Interface changes in a minibinder designed against rubredoxin

Target, rubredoxin: MSDPLARAEALAQRFRDIADSRMHGLPLLNPALDVEAIGFAPQHLDTADTGGLLGVLITPWCMNLVWLPDAPLNAAANGAIREHALGGERLSFIAAKDELFGHYQSCSLFSPMFDFIDQQQARDTARQVLALLRRQPPEQPANPSRRSLFGRLAGTTR

Starting minibinder: QSRRERIKRRLRRLLESFREALRYMKEKGFSYEDIRFFANFFRHELQSLYELLVEDDDDDDEDIEEEVMYFFKIIAEAEGEDVDEFEFFLEEI

The two are predicted to dock like this:
């Protein structure tokens, strides 16, 4: 499939269906939030054998960085860990298989979502994460300054 | 250590949310199949966050590790075929 908007929207629609069904009414859902796919675009990961789409999925219970590989040959088993280098970070993605959507990999950015007041704040955060991960980092010495993207972003939603 | 503490705080909040959701589902009589779906979905969130903690490898907080492993056992029993063990862990919630 060559339409990244269609793939991202299929993912979002699957999670919207989950939010309206099996997750409906659960106390971990932030009622100010909706499911939304943010900024999915072609992306090369240095450690991946294939290209794919990278973006953020917002849900009422989590915000995840999501990798959708173009060719899921030898798709990883549910729960398998895949490390990918991105924006000078090494990020651990967890492989998932959804019975209706298929295979994807995700890395949790926020869970739970109660620190977000509204959808726009979640969108802004998702775009900020993608901008940080898509910048070209300076050369090698930045390892310690890489103080977990997750730690900083997780503590700054006020 | 500010980063490690933020990760631990997020992890505790996630575990609290999971526990509350499980109690709610038990009270409302959700089927084991629905609880299993939820548990498997939560597993990915928990695993992703826990990986950040263990990669630091400076210090093991036995209390949070025990709690995480307890929930991983609940999730494993929900995904497996041992219904008696799954029911046992649910009663401890």
């Amino acid at each position: 499939m060559s339409d990244p908007l269609a793939r991202a929207e299929a993912l979002a629609q699957r999670f919207r269906d989950i939010a309206d069904s099996r997750m409906h009414g659960l106390p971990l859902l932030n009622p100010a939030l909706d499911v939304e796919a943010i900024g999915f675009a072609p992306q090369h990961l240095d450690t991946a054998d294939t290209g794919g789409l990278l973006g953020v999925l917002i849900t009422p219970w989590c915000m995840n960085l999501v990798w959708l590989p173009d060719a899921p040959l030898n798709a990883a088993a549910n729960g398998a860990i895949r490390e990918h280098a991105l924006g000078g970070e090494r990020l651990s993605f967890i492989a998932a298989k959804d019975e209706l959507f298929g295979h994807y990999q995700s890395c949790s950015l926020f869970s739970p979502m109660f620190d977000f007041i509204d959808q726009q704040q979640a969108r802004d955060t998702a775009r900020q994460v993608l901008a940080l991960l898509r910048r070209q980092p300076p050369e090698q010495p930045a390892n310690p300054s890489r103080r977990s993207l997750f730690g900083r972003l997780a503590g700054t939603t006020r | 250590q500010s980063r490690r503490e933020r990760i631990k705080r997020r992890l505790r909040r996630l575990l609290e949310s999971f526990r509350e959701a499980l109690r709610y589902m038990k009270e409302k009589g959700f089927s084991y199949e629905d609880i299993r779906f939820f548990a498997n979905f939560f597993r990915h969130e928990l695993q992703s966050l826990y990986e950040l903690l263990v990669e630091d490898d400076d210090d093991d907080d036995e209390d949070i590790e025990e709690e995480v492993m307890y929930f991983f056992k609940i999730i494993a029993e929900a995904e497996g075929e041992d219904v008696d063990e799954f029911e046992f862990f649910l009663e401890e919630i």

All structures were computed models of the target–binder complex, and all binding outcomes were predicted from them rather than measured.

1. Glu45Gln, in the binder's second helix, left the modelled interaction about as strong as in the starting design. Like glutamate, glutamine lay against target Cys62 and hydrogen-bonded to Asn64 and Ser108, suggesting that this site did not require a charge. It also reached target Ser111, but contacts with target Gly79 and Ile81 were lost elsewhere. The change was not kept.

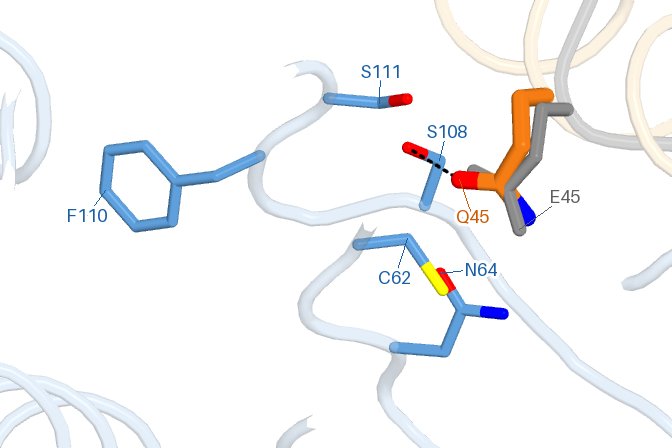
Glu45Gln near target Cys62, Asn64, Ser108 and Ser111, with the old side chain in gray, the new one in orange and target residues in blue. In every panel, a dashed line is a polar contact in that particular model; the description keeps to bonds found in a majority of the models.

2. Ala21Trp, in the first helix, made the modelled interaction far weaker. Alanine had only grazed target Pro27 and Leu28, and with tryptophan the binder could not be placed reliably. There was probably too little room for an indole ring beside this target loop.

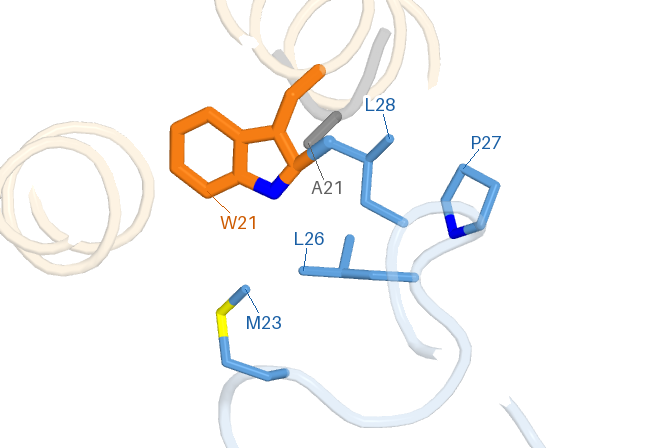
Ala21Trp beside target Met23, Leu26, Pro27 and Leu28.

3. With Phe37Lys, in the second helix, the predicted interaction weakened sharply. Phenylalanine had rested on target Ile18 and Arg22, whereas the lysine candidate had no dependable binding position. Removing the ring and bringing a positive charge near that arginine may both have hurt.

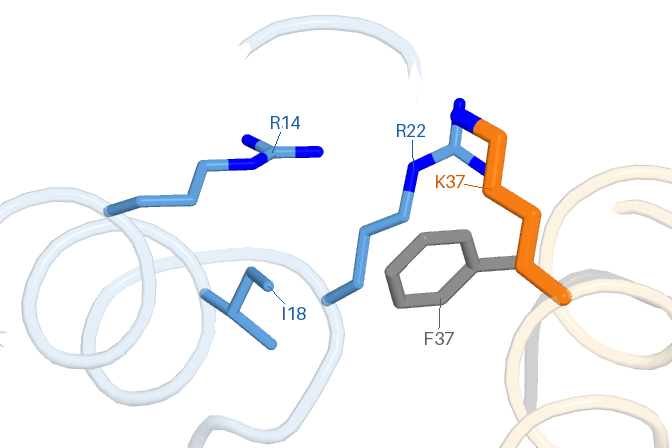
Phe37Lys, overlaid on the earlier design's pose, with target Arg14, Ile18 and Arg22.

4. Phe30Arg, in the loop between the first two helices, strengthened the modelled interaction. Phenylalanine had made no consistent contact, but arginine hydrogen-bonded to the backbone of target Arg22 and His24. A long hydrogen-bond donor apparently suited the carbonyls of this target loop, outweighing the lost packing of binder Arg3 against target Ser148. This candidate became the current lead.

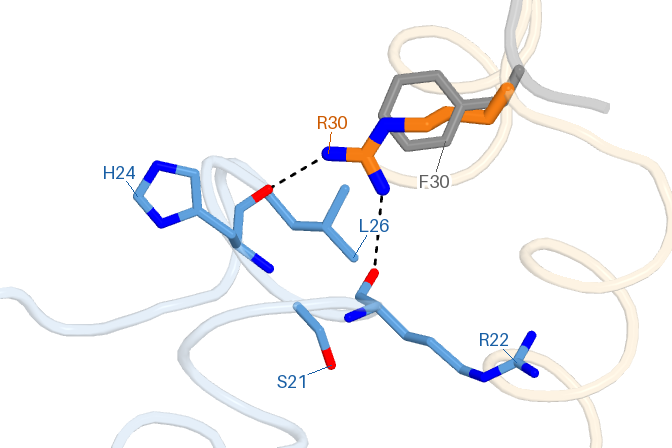
Phe30Arg alongside target Ser21, Arg22, His24 and Leu26.

5. Leu14Asn, in the first helix, made little difference to the modelled interaction. Asparagine preserved leucine's packing against target Ser111 and added hydrogen bonds to its side chain and backbone, while binder Tyr24 lost touch with target Gly25. The new bonds may only have repaid the cost of taking an amide out of water. Leu14 stayed.

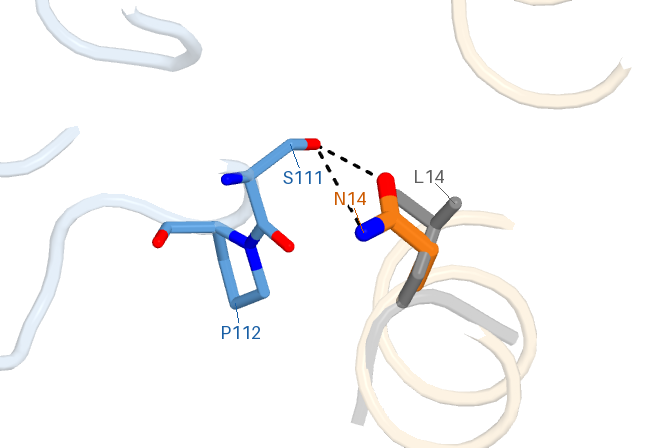
Leu14Asn next to target Ser111 and Pro112.

6. After Glu20Ile, also in the first helix, the predicted interaction was essentially unchanged. Both side chains leaned on target Pro27, so a more hydrophobic residue seemed to offer no advantage, and binder Tyr24 again lost contact with target Gly25. The current lead was retained.

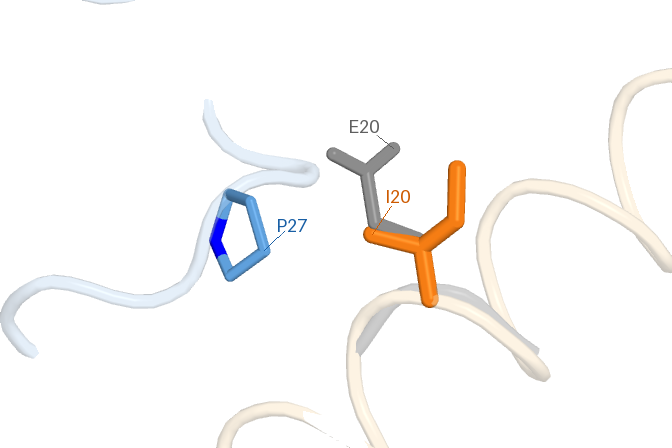
Glu20Ile with target Pro27.

7. His44Asn, in the second helix, gave a stronger modelled interaction. Histidine had lain across Ile94 and Ala96 on a target strand. Asparagine touched only Ile94, and binder Glu51 gained packing against target Ser92. The smaller residue may have let the helix settle better along the strand, though the contacts did not establish this. Asn44 joined Arg30 in the current lead.

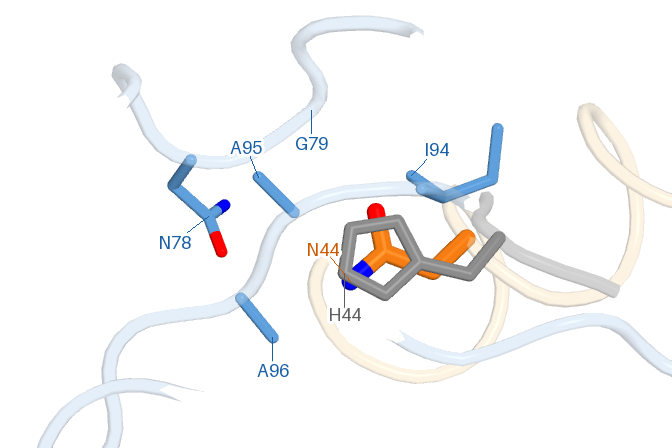
His44Asn near target Asn78, Gly79, Ile94 and Ala96.

8. Ser17Tyr in the first helix, with Gln47Thr and Leu52Lys in the second, left the modelled interaction much weaker. Serine had brushed target Leu28 and Pro112, while tyrosine pressed against Pro112 and Phe114. Thr47 preserved the contacts with target Ile81 and Ile94, and Lys52 kept target Phe150 but lost Arg146. Binder Phe41 exchanged target Phe15 for Cys62, hinting at a shifted fit, but no single change could be blamed.

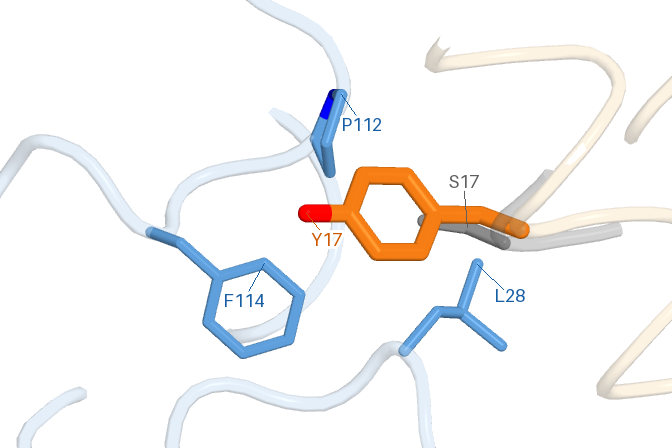
Ser17Tyr among target Leu28, Pro112 and Phe114.

9. Combining Arg6Asn in the first helix with Glu33His and Phe37Val in the second greatly weakened the predicted interaction. Asn6 gave up light contacts with target Gly151 and Ala154, as did His33 with target Arg22. Val37 still met Arg22 but no longer reached target Ile18. Binder Asp34 also lost its salt bridge to Arg22, and binder Asn40 its hydrogen bond to target Asn78. Like Phe37Lys, this suggested a need for the large ring, although the valine was not tested alone.

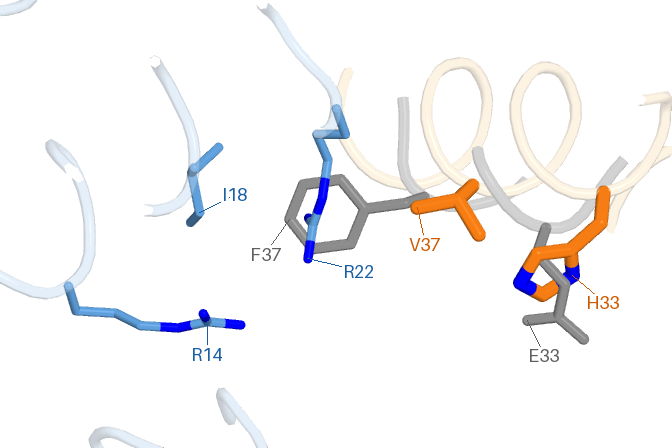
Phe37Val and Glu33His with target Arg14, Ile18 and Arg22.

10. Arg10Tyr, Ser17Glu and Met25Glu, all in the first helix, together produced a far weaker modelled interaction. Arg10 had skimmed target Leu109 to Ser111 and Phe150, Ser17 had lain near target Leu28 and Pro112, and Met25 had packed against target Leu26. No trustworthy arrangement of the new complex emerged. Placing carboxylates beside nonpolar residues was a plausible cause, but the effects could not be separated.

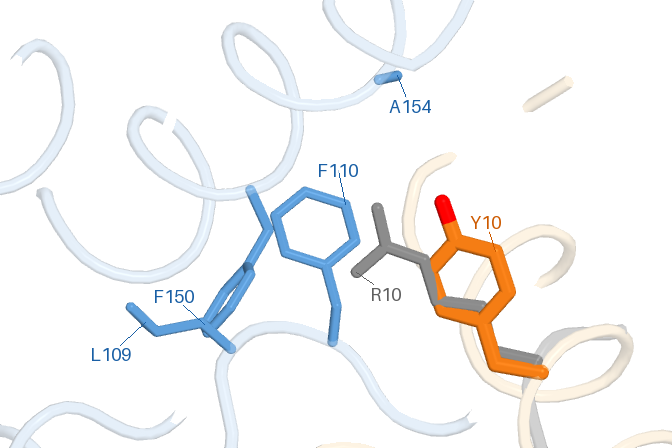
Arg10Tyr, overlaid on the earlier design's pose, with target Leu109, Phe110, Phe150 and Ala154.

11. Ala21Asp, in the first helix, severely weakened the modelled interaction. Alanine had sat lightly against target Pro27 and Leu28, and with aspartate the binder's placement became uncertain. Taken with Ala21Trp, this implied a snug, nonpolar site that accepted neither bulk nor negative charge.

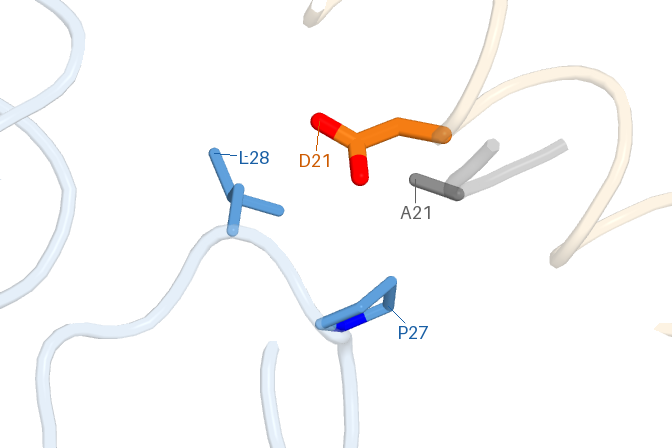
Ala21Asp beside target Pro27 and Leu28.

12. The candidate carrying Phe42Tyr, in the second helix, had a weaker predicted interaction. Neither ring made steady contact with the target, yet binder Glu51 and Glu55 lost their contacts with target Ser92, and binder Leu52 left target Phe150. The hydroxyl presumably acted indirectly, perhaps by disturbing the binder's own packing.

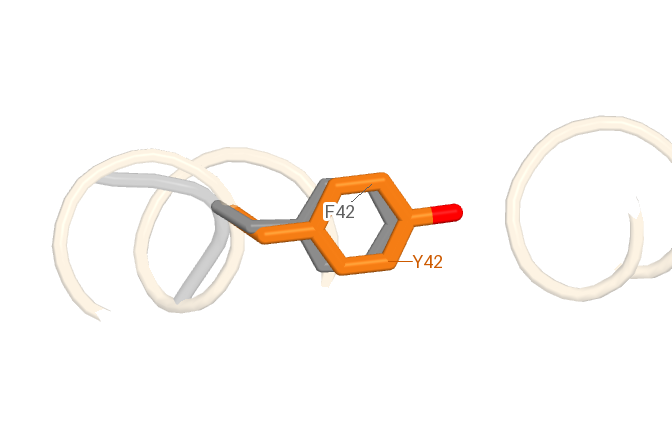
Phe42Tyr, with no target residue close enough to be drawn.

13. With Arg6His, in the first helix, the modelled interaction held about steady. Arginine had only brushed target Gly151 and Ala154, while histidine packed against Ala154. That closer contact apparently added little, and the change was not carried forward.

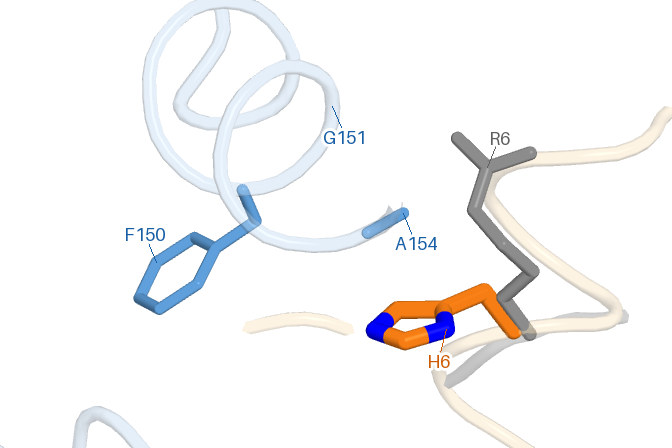
Arg6His near target Phe150, Gly151 and Ala154.

14. Tyr24Met, in the first helix, led to a much weaker modelled interaction. Tyrosine had covered target Gly25, Leu26 and Pro27, but methionine missed Gly25. Binder Arg30 also lost its hydrogen bond to the backbone of target His24, and binder Glu51 its packing against target Ser92. The broad, rigid ring probably supported the target loop better than a flexible chain could.

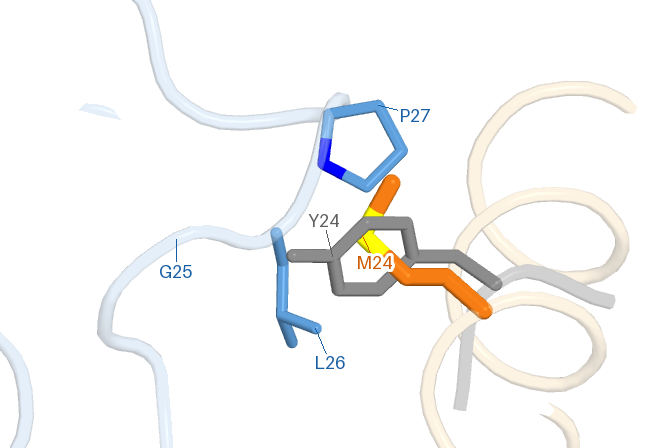
Tyr24Met alongside target Gly25, Leu26 and Pro27.

15. Ser17Trp, in the first helix, made the predicted interaction far weaker. Tryptophan replaced serine's glancing contacts with packing against target Leu28, Pro112 and Phe114, and binder Tyr24 gained a hydrogen bond to the backbone of target Gly25. However, binder Phe41 lost target Phe15, and binder Glu45 lost target Cys62. The Ser17Tyr candidate had also lost Phe15, so a large ring here may have levered the second helix out of place.

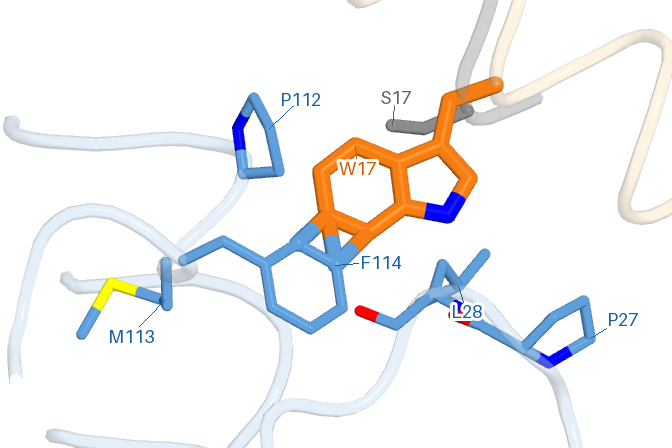
Ser17Trp among target Leu28, Pro112, Met113 and Phe114.

16. Arg6Phe and Arg10Gln in the first helix, with Leu52Lys in the second, made the modelled interaction stronger. Where Arg6 had scarcely reached the target, phenylalanine nestled among target Phe110, Phe150, Leu153 and Ala154, a hydrophobic patch suited to an aromatic ring. Gln10, like arginine, made only light contacts. Lys52 lost target Arg146, kept Phe150 and hydrogen-bonded to the Ser108 backbone. Binder Leu49 gained packing against target Ser108, while binder Glu51 lost it against Ser92. The ring and the new hydrogen bond were both plausible contributors, but no change was isolated, and Leu52Lys had also appeared in candidate 8. All three changes were kept.

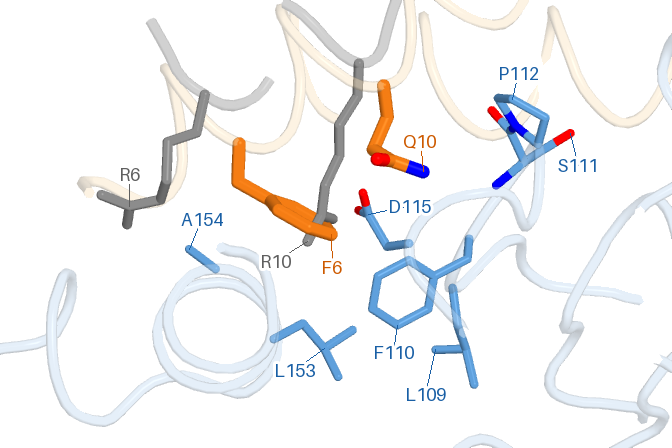
Arg6Phe and Arg10Gln with target Phe110, Ser111, Pro112, Asp115, Leu153 and Ala154.

Candidate 16 was the best design overall. It carried Arg6Phe, Arg10Gln, Phe30Arg, His44Asn and Leu52Lys. Its interface was modelled with confidence, and its predicted interaction was far stronger than that of the starting design.

Final minibinder: QSRREFIKRQLRRLLESFREALRYMKEKGRSYEDIRFFANFFRNELQSLYEKLVEDDDDDDEDIEEEVMYFFKIIAEAEGEDVDEFEFFLEEI

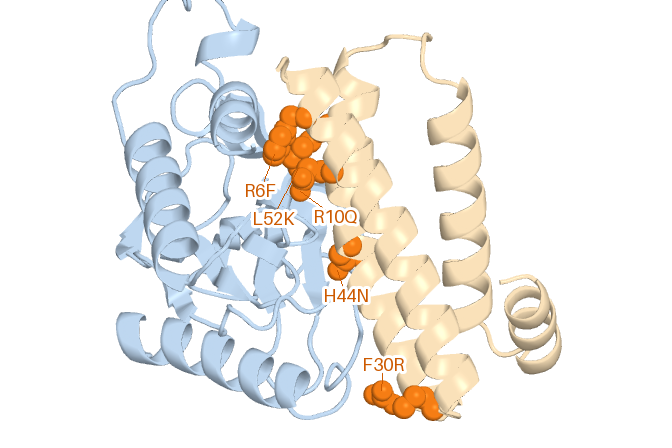
The whole final complex, with the target in pale blue, the binder in pale orange and side chains that differ from the start as orange spheres.

The predictions favored a binder that covered the target from Phe15 to Leu28 with aromatic and nonpolar side chains. Single changes supported the rings of binder Tyr24 and Phe37, while Met25, Phe38 and Phe41 packed there too but were not tested individually. At the edge of this patch, a long hydrogen-bond donor was favored at binder position 30, near the salt bridge from binder Asp34 to target Arg22. Along the target's strands, the models preferred asparagine to histidine at binder position 44 and accepted either an acid or an amide at 45. Phenylalanine at 6, facing the hydrophobic patch around target Phe150, was favored as part of a set with glutamine at 10 and lysine at 52. The predictions argued against bulk or negative charge at binder position 21, large rings at 17, removal of the rings at 24 and 37, and an added hydroxyl at 42.